This site asks a binder to cover exposed hydrophobic side chains while accommodating the glutamates, lysines and polar backbone around them. It lies on a PIN domain-containing protein from the DPANN group and spans helices, loops and strand residues. The binder is an antibody Fv. All structures and binding effects here are computed, not measured, and may be mistaken.

Target sequence: MTSYYVDTCIYLNLWKKEVDESGNKLWESAKNFFEKAENEEAIIYYSGFLLKELIFLLTTEEYLQKKELFDSSLNFKKTILSKEEYELAKSISKANKQLSFYDVIHILLAKKTNSILVTRDRILIQLSKDYSVEARKPEDL

Starting binder: VH: EVQLEESGGGLVTPGGSLRLSCAASGYTYNYGRYSWVRQTPEKRLEWVAFINTALEIKSYPDTVKGRFTISRDDAKNTLYLQMSSLQSEDTAMYYCTRVKGKVYIYWGRGTTLTVSS VL: QAVVTQESALTTSPGETVTLTCRSSTGAVANVKSINWVQEKPDHLFTGLIGATNKRHAGVPVRFSGSLIGGKAALTITGAQTEDEAIYFCALQYSPRWVFGGGTKLTVL

Backbone model:
């Protein structure tokens, strides 16, 4: 059974109807990925840290409406960072300035759940290999 | 408290088209998971359409893919099932369902579709 | 092509305990996201009873319980009542796909 850990930017691609500078419809690529994952009956993992990013990036009303996705969908499962994993994430983030603390958390949780990390951040894609995590853009799946 | 009411069923000849509606009440706003399920004359229950309104994604079994389309009108809080190229095997009672949380499944009262010459 | 199998009919008496079972032909319960039980009463009235294998819907009497027994989903009615006479369907949610059993007609005499 395939599982994914989806980065915050992919949800925003869809919900904000984002288009890149070249005119590519990022929202359409995100939608196609979510449809594919649903039809594969895949598990999509999320975390409290992903929800915290969404709280910061959305209005309160938007967040409450979109949170229903995570609360009602059987394909969405919450994964939790252990205390040991939290401390490891702090150490990695301090040692590697190219990765934010939240980026490292997403990598560790994707690793923990044996998931493909779904993101558009090219640095995150490249550096995930150092932690034995496969990371891909939605359109590359 | 959540109530679902289907409408729009009727008699259609083979090859025809029909749109079913499902009105939801009992809450103000609902991003979530909705499905259409049908019960055949043989009393078998079959899933026929799914929509996740938070992701704007839809799914169908192969038996109806390309013929059935699920959609939702947020302003009217109404779910639709557009059916085309109807066949006798589509004769059934059609129910809309809604999942609340990961546990509760609400069912409507159903609306009947008969496909006959 | 998953097939979900239920007893076609069971008979019980008021006050007795009865267990209905539900088994998938494709075997792997691990792929099932939720196991549900739904009651159908006359005039096509469907009411959800159990979701997530063993969680009662709000308002469902405590005499209804869900479980896993020997690789099968089970609905147990402890102290059956005459109003429990109905058809009971199990549903396996693989999400988005639902696969329903053929239903068990429960008679309470």
């Amino acid at each position: 059974m395939t599982s994914y850990y989806v980065d915050t930017c992919i949800y925003l691609n869809l919900w904000k109807k984002e288009v890149d500078e070249s005119g590519n419809k990022l929202w359409e690529s995100a939608k196609n990925f979510f449809e594919k994952a649903e039809n594969e009956e895949a598990i999509i993992y999320y975390s409290g840290f992903l929800l915290k990013e969404l709280i910061f990036l959305l209005t309160t009303e938007e967040y409450l409406q979109k949170k229903e996705l995570f609360d009602s969908s059987l394909n969405f499962k919450k994964t939790i960072l252990s205390k040991e994993e939290y401390e490891l994430a702090k150490s990695i983030s301090k040692a590697n300035k190219q990765l934010s603390f939240y980026d490292v958390i997403h990598i560790l949780l994707a690793k923990k759940t044996n998931s493909i990390l779904v993101t558009r951040d090219r640095i995150l894609i490249q550096l995930s290999k150092d932690y034995s995590v496969e990371a891909r853009k939605p359109e590359d799946l | 408290e959540v109530q679902l009411e289907e409408s729009g069923g009727g008699l259609v000849t083979p090859g025809g088209s029909l749109r079913l509606s499902c009105a939801a009440s009992g809450y103000t706003y609902n991003y979530g998971r909705y499905s259409w399920v049908r019960q055949t004359p043989e009393k078998r229950l079959e899933w026929v359409a799914f929509i996740n309104t938070a992701l704007e994604i839809k799914s169908y079994p192969d038996t109806v893919k390309g013929r059935f389309t699920i959609s939702r009108d947020d302003a009217k809080n109404t779910l639709y099932l557009q059916m085309s190229s109807l066949q006798s095997e589509d004769t059934a009672m059609y129910y809309c369902t809604r999942v609340k949380g990961k546990v509760y499944i609400y069912w409507g009262r159903g609306t009947t579709l008969t496909v006959s010459s | 092509q998953a097939v979900v199998t239920q007893e076609s009919a069971l008979t019980t008496s008021p006050g007795e305990t009865v267990t209905l079972t539900c088994r998938s032909s494709t075997g792997a319960v691990a792929n099932v996201k939720s196991i549900n039980w739904v009651q159908e009463k006359p005039d096509h009235l469907f009411t959800g009873l159990i979701g997530a294998t063993n969680k009662r819907h709000a308002g469902v009497p405590v005499r209804f319980s869900g479980s896993l027994i020997g690789g099968k989903a089970a609905l147990t009615i402890t102290g059956a009542q005459t109003e429990d006479e109905a058809i009971y369907f199990c549903a396996l949610q693989y999400s988005p796909r639902w696969v329903f059993g053929g239903g068990t007609k429960l008679t309470v005499l």

Numbering is sequential along each chain. Binder residues are marked heavy or light, and unmarked residues are the target's. Each trial is compared with the reference, the best design so far, initially the starting binder.

## Trial 1: light R97Q

Consider light R97Q: predicted affinity falls. In the reference, this CDR-L3 arginine forms a salt bridge with E41, in a target loop. The variant cannot be placed reliably, but glutamine is shorter and neutral, so losing the charge pair is a plausible cause.

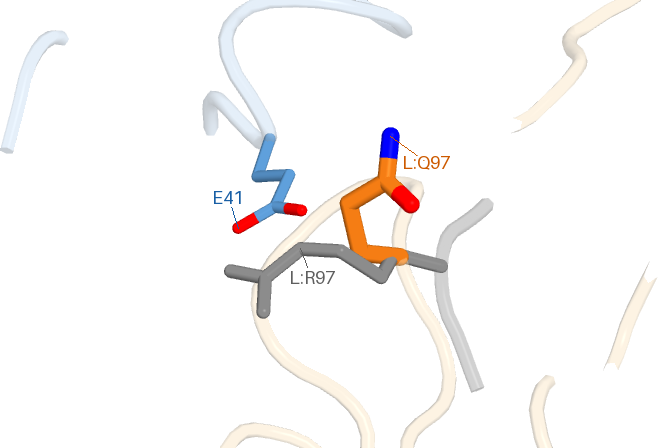
Light R97Q near E41, overlaid on the earlier design's pose, with the old side chain gray, the new one orange and target residues blue. The close-ups each come from a single predicted structure, whose polar contacts are dashed; the description keeps to bonds found in a majority of the models.

## Trial 2: light S95T

For light S95T, the predicted verdict is unfavorable. The CDR-L3 serine hydrogen-bonds to E38 and rests against L74. Threonine keeps the hydroxyl, so its added methyl may crowd the spot, though the modelled complex is too uncertain to show this.

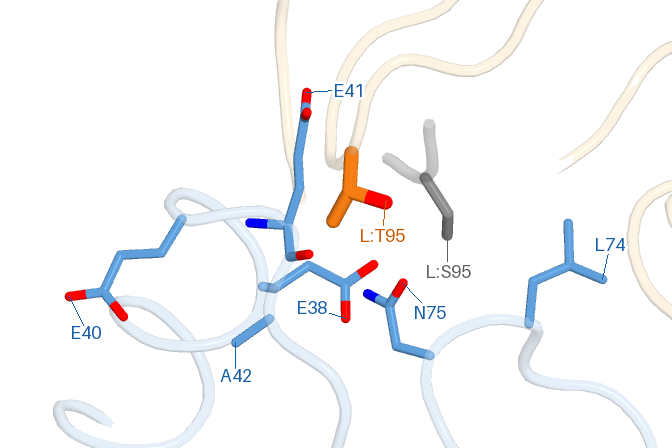
Light S95T, overlaid on the earlier design's pose, near E38, E41, L74 and N75.

## Trial 3: heavy V99P

Heavy V99P produces much tighter predicted binding. Valine only grazes S72, and proline only grazes E68 and S72. Meanwhile, heavy K102 loses its packing against S73, and light S95 its hydrogen bond to E38. These contacts do not explain the gain; proline may instead stiffen CDR-H3 in a useful shape. The mutation joins the reference.

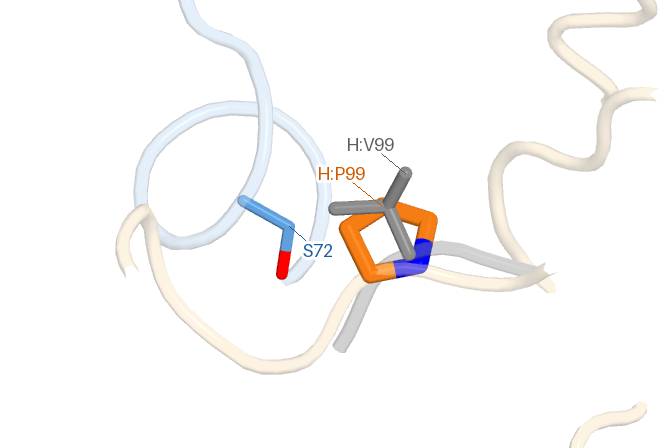
Heavy V99P beside S72.

## Trial 4: heavy Y31R

Introducing heavy Y31R sharply lowers predicted affinity. The CDR-H1 tyrosine lies against Q65 and K66 on a target helix, whereas the variant finds no dependable position. A positive charge beside K66 may be unwelcome, even with E68 nearby.

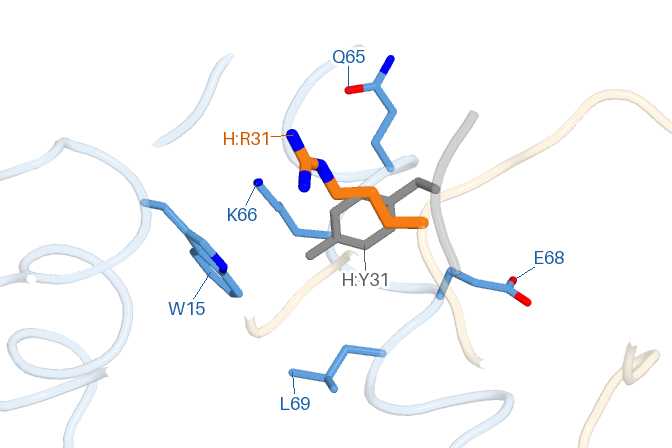
Heavy Y31R near Q65, K66 and E68.

## Trial 5: heavy A54I

With heavy A54I, predicted affinity rises. The CDR-H2 alanine contacts L69 and makes a backbone hydrogen bond to W15. Isoleucine keeps both and adds packing against W15, K66 and E68, probably filling space that a methyl leaves open. Light Y94 gains contact with E41, while light K33 and light S95 lose hydrogen bonds to N75. The mutation is carried forward.

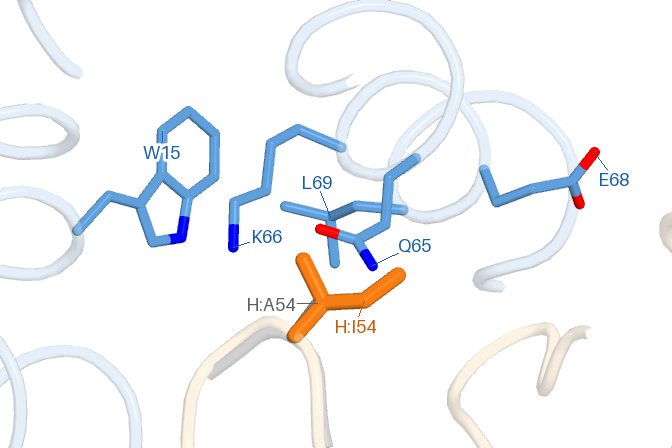
Heavy A54I among W15, K66, E68 and L69.

## Trial 6: heavy I54N + heavy K102L + light K33P

The predicted verdict on heavy I54N + heavy K102L + light K33P is strongly unfavorable. Asparagine gains a hydrogen bond to K66 but gives up packing against W15 and E68. Leucine cannot reproduce the hydrogen bonds from heavy K102 to the backbone of S73 and F76. Light K33 bonds to the E41 backbone and lies along I43, L74 and N75, whereas proline merely brushes L74. Any of these losses could contribute.

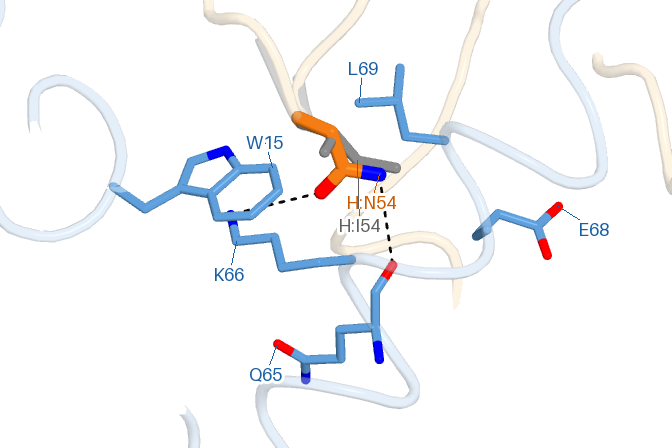
Heavy I54N among W15, K66, E68 and L69.

## Trial 7: heavy I57Y

Heavy I57Y gives looser predicted binding. The CDR-H2 isoleucine sits against F34, E35 and E38 on a target helix. Tyrosine keeps the glutamate contacts but leaves F34, and heavy S59 loses its hydrogen bond to N39. In this setting, the ring seems to offer nothing in exchange.

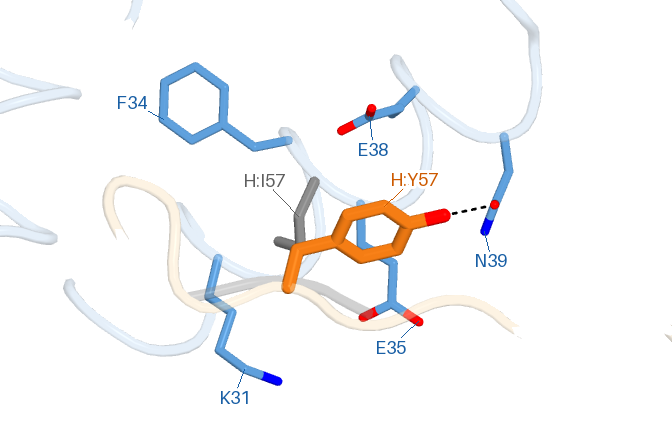
Heavy I57Y near F34, E35, E38 and N39.

## Trial 8: light R97Y

Introducing light R97Y greatly reduces predicted affinity. Tyrosine still reaches E41, but with a neutral hydrogen bond in place of the salt bridge. Hydrogen bonds from heavy S59 to N39 and heavy K102 to S73 also disappear, as does light K33's contact with I43. Together with the glutamine result, this suggests that E41 prefers a positive partner.

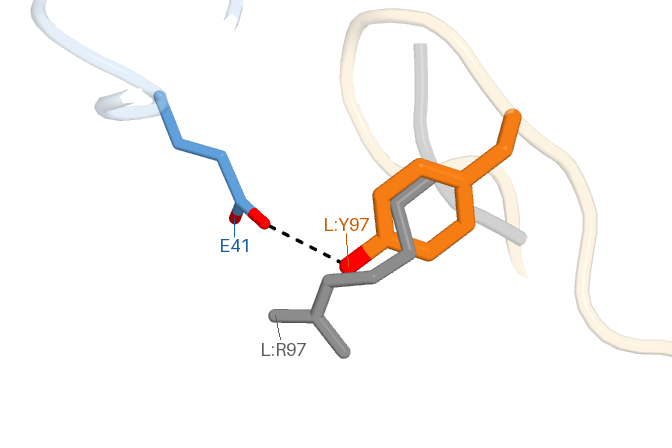
Light R97Y facing E41.

## Trial 9: heavy N52L

Consider heavy N52L: predicted affinity drops. The CDR-H2 asparagine only skims L69 and S73. Leucine makes firmer contact with L69, and light K33 and light S95 regain hydrogen bonds to N75, so the contacts do not account for the decline. Asparagine may help shape its own loop.

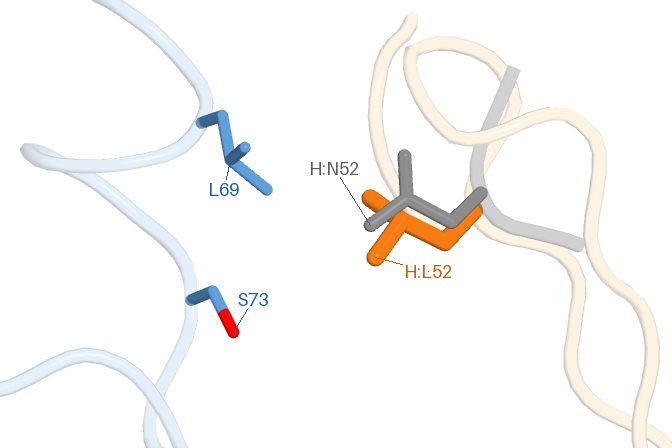
Heavy N52L near L69 and S73.

## Trial 10: heavy I54L + L55V + K58Y

For heavy I54L + L55V + K58Y, the predicted verdict is markedly unfavorable. At heavy 54, leucine trades packing against W15 for Q65. Heavy L55 nestles among L14, F34, L69 and F76, and the shorter valine no longer reaches F76. At heavy 58, a faint contact with E35 gives way to no lasting contact, and neighboring contacts with E38, N39 and E41 vanish. Poorer hydrophobic filling is a likely contributor, but no mutation is isolated.

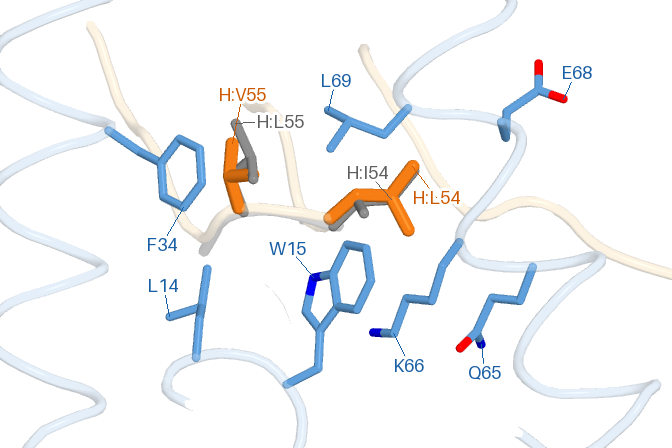
Heavy I54L + L55V near L14, W15, F34 and L69.

## Trial 11: heavy L55E + heavy G101D + light S34T

Heavy L55E + heavy G101D + light S34T produces far looser predicted binding. No trustworthy complex emerges, so the old contacts are the only guide. Glutamate would put a charge in the hydrophobic cluster around heavy L55, aspartate would sit near acidic D71, and threonine adds bulk where light S34 meets L74. Burying the charge looks costly, though its share is unknown.

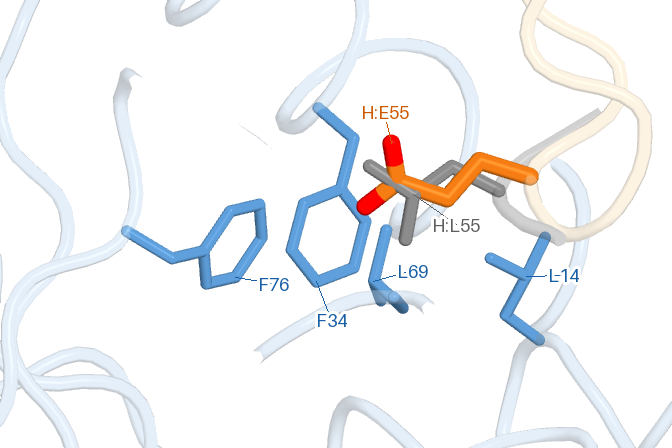
Heavy L55E with L14, F34, L69 and F76.

## Trial 12: heavy F50N + L55A + E56Y

Introducing heavy F50N + L55A + E56Y lowers predicted affinity steeply. The mutations remove an aromatic ring lying against E38, most of the leucine in the hydrophobic cluster, and the carboxylate that forms a salt bridge with K17. The variant's placement is uncertain, and these effects cannot be separated.

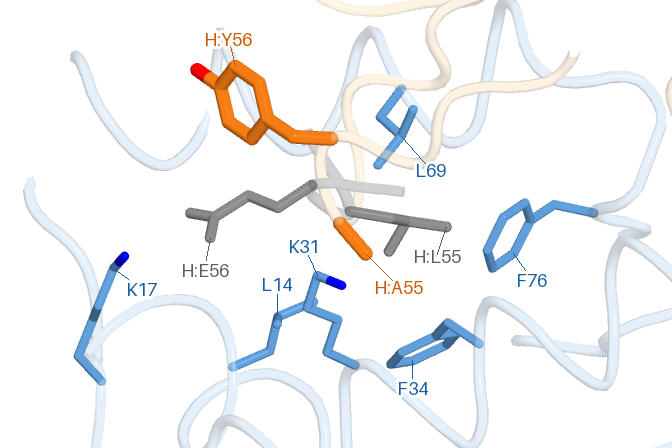
Heavy L55A + E56Y near K17, F34, L69 and F76.

## Trial 13: heavy Y31S + R33L + I57Y

With heavy Y31S + R33L + I57Y, predicted affinity increases. By now heavy Y31 only brushes E68, as does its serine replacement. At heavy 33, leucine exchanges arginine's hydrogen bond to the S72 backbone for packing against S72 and retains contact with S73. Heavy Y57 again leaves F34, but now hydrogen-bonds to N39, which heavy S59 releases.

Elsewhere, heavy G101 gains a hydrogen bond to S72 and light K33 one to N75, while heavy F50 leaves E38 and heavy L55 leaves L14. Since heavy I57Y alone is unfavorable, the CDR-H1 mutations may either outweigh it or help it fit. All three enter the reference.

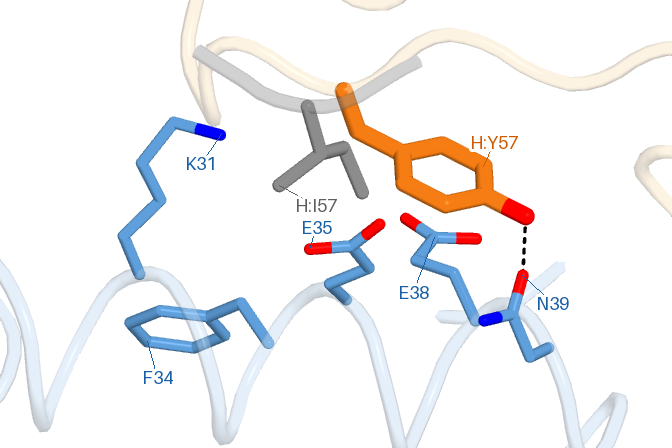
Heavy I57Y near F34, E35, E38 and N39.

## Trial 14: heavy K102T

The predicted verdict on heavy K102T is very unfavorable. This CDR-H3 lysine runs along D71, S72 and L74 and hydrogen-bonds to the backbone of F70, S73 and F76. Threonine makes only a backbone-to-backbone bond with D71. Light-chain contacts with L74 and N75 also thin out, although heavy L55 regains L14 and light P96 meets E38. Lysine's length probably lets its ammonium group reach backbone carbonyls, which neither threonine nor the earlier leucine can serve in the same way.

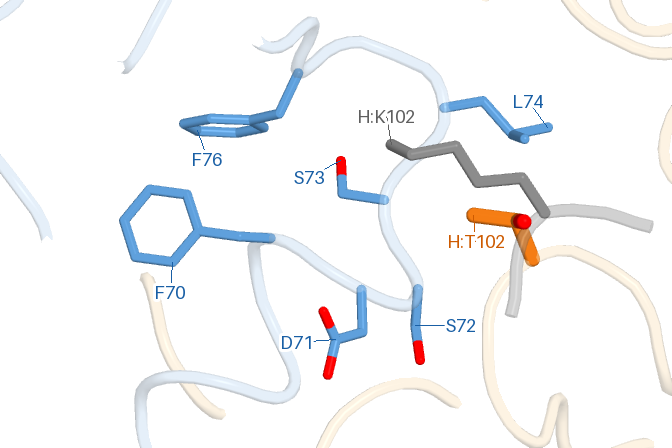
Heavy K102T near F70, D71, S73 and F76.

## Trial 15: heavy P99A

Heavy P99A yields weaker predicted binding. Proline grazes S72, and alanine grazes E68 and S72, too small a difference to explain the result. That proline outperforms both valine and alanine supports a role in loop shape.

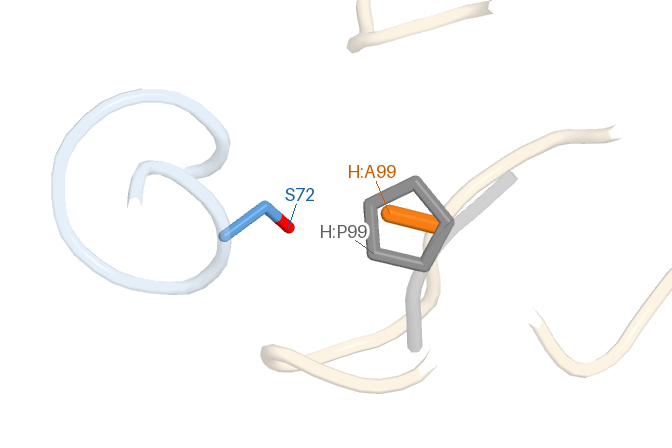
Heavy P99A beside S72.

## Trial 16: heavy N52M

Introducing heavy N52M cuts predicted affinity substantially. Asparagine makes only glancing contact with E38 and L69, yet methionine leaves the binding arrangement unresolved. As with leucine, a larger nonpolar side chain may disturb CDR-H2.

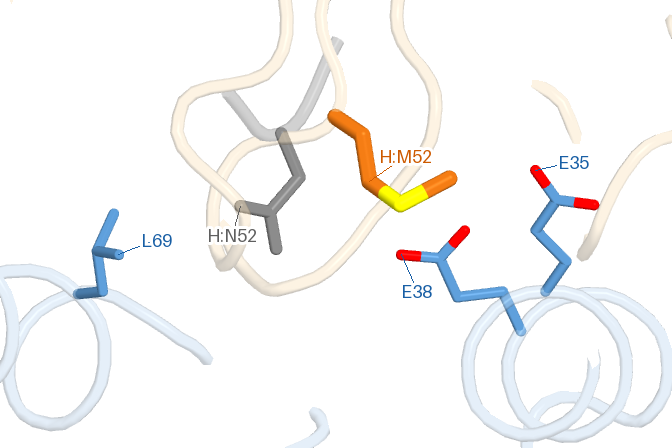
Heavy N52M near E35, E38 and L69.

## Trial 17: heavy L33D + I54L + K100N

Consider heavy L33D + I54L + K100N: predicted affinity declines. Aspartate keeps contact with S73 but loses S72, and leucine again swaps packing against W15 for Q65. Heavy 100 only skims S72 with either side chain. Heavy P99 moves against S72 and light N31 reaches M1, evidently without compensating. The lost packing may matter, as may adding negative charge toward a partly acidic surface.

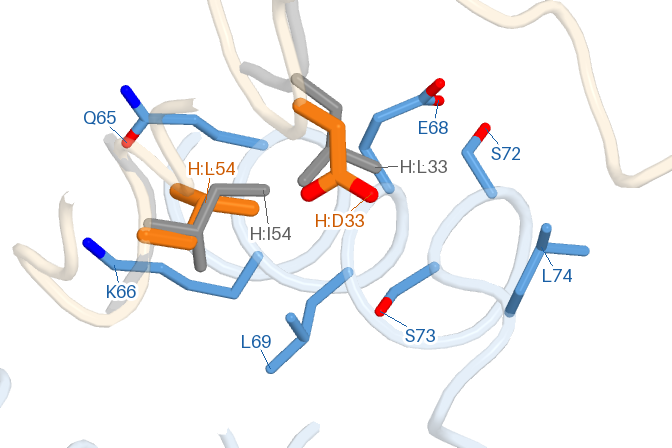
Heavy I54L + L33D near Q65, L69, S72 and S73.

## The resulting design

The best design comes from trial 13 and carries heavy Y31S + R33L + A54I + I57Y + V99P, with the light chain unchanged. It is predicted to bind far better than the starting binder, and its interface is modelled with confidence.

Final binder: VH: EVQLEESGGGLVTPGGSLRLSCAASGYTYNSGLYSWVRQTPEKRLEWVAFINTILEYKSYPDTVKGRFTISRDDAKNTLYLQMSSLQSEDTAMYYCTRPKGKVYIYWGRGTTLTVSS VL: QAVVTQESALTTSPGETVTLTCRSSTGAVANVKSINWVQEKPDHLFTGLIGATNKRHAGVPVRFSGSLIGGKAALTITGAQTEDEAIYFCALQYSPRWVFGGGTKLTVL

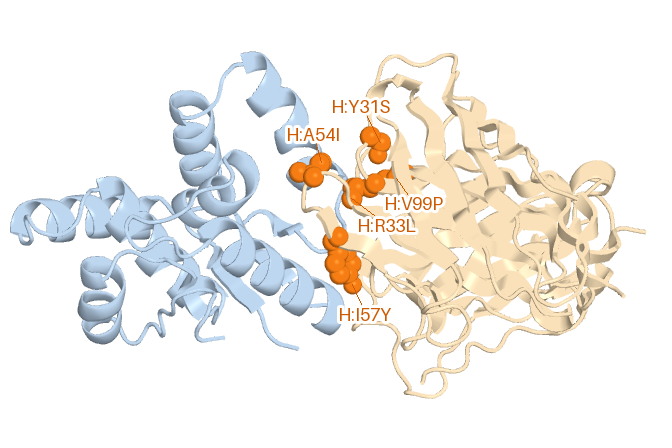
The final complex, with the target pale blue, the binder pale orange and side chains that differ from the start as orange spheres.

The predictions favor hydrophobic side chains at the CDR-H2 tip: isoleucine at heavy 54 against W15 and L69, and leucine at heavy 55 against F34, L69 and F76. Every replacement for heavy L55 fares poorly, though always alongside other mutations. They also favor long, positive side chains at heavy 102, for the backbone from F70 to F76, and at light 97, for E41. Heavy E56 pairing with K17 and light K33 reaching E41 and N75 look worth keeping, on less direct evidence.

Behind these contacts, the predictions prefer proline at heavy 99, asparagine at heavy 52 and serine at light 95. Heavy S31, heavy L33 and heavy Y57 are supported only as a set. They argue against arginine at heavy 31, larger nonpolar residues at heavy 52, neutral replacements at light 97 or heavy 102, and probably shrinking heavy 55 or giving it a charge.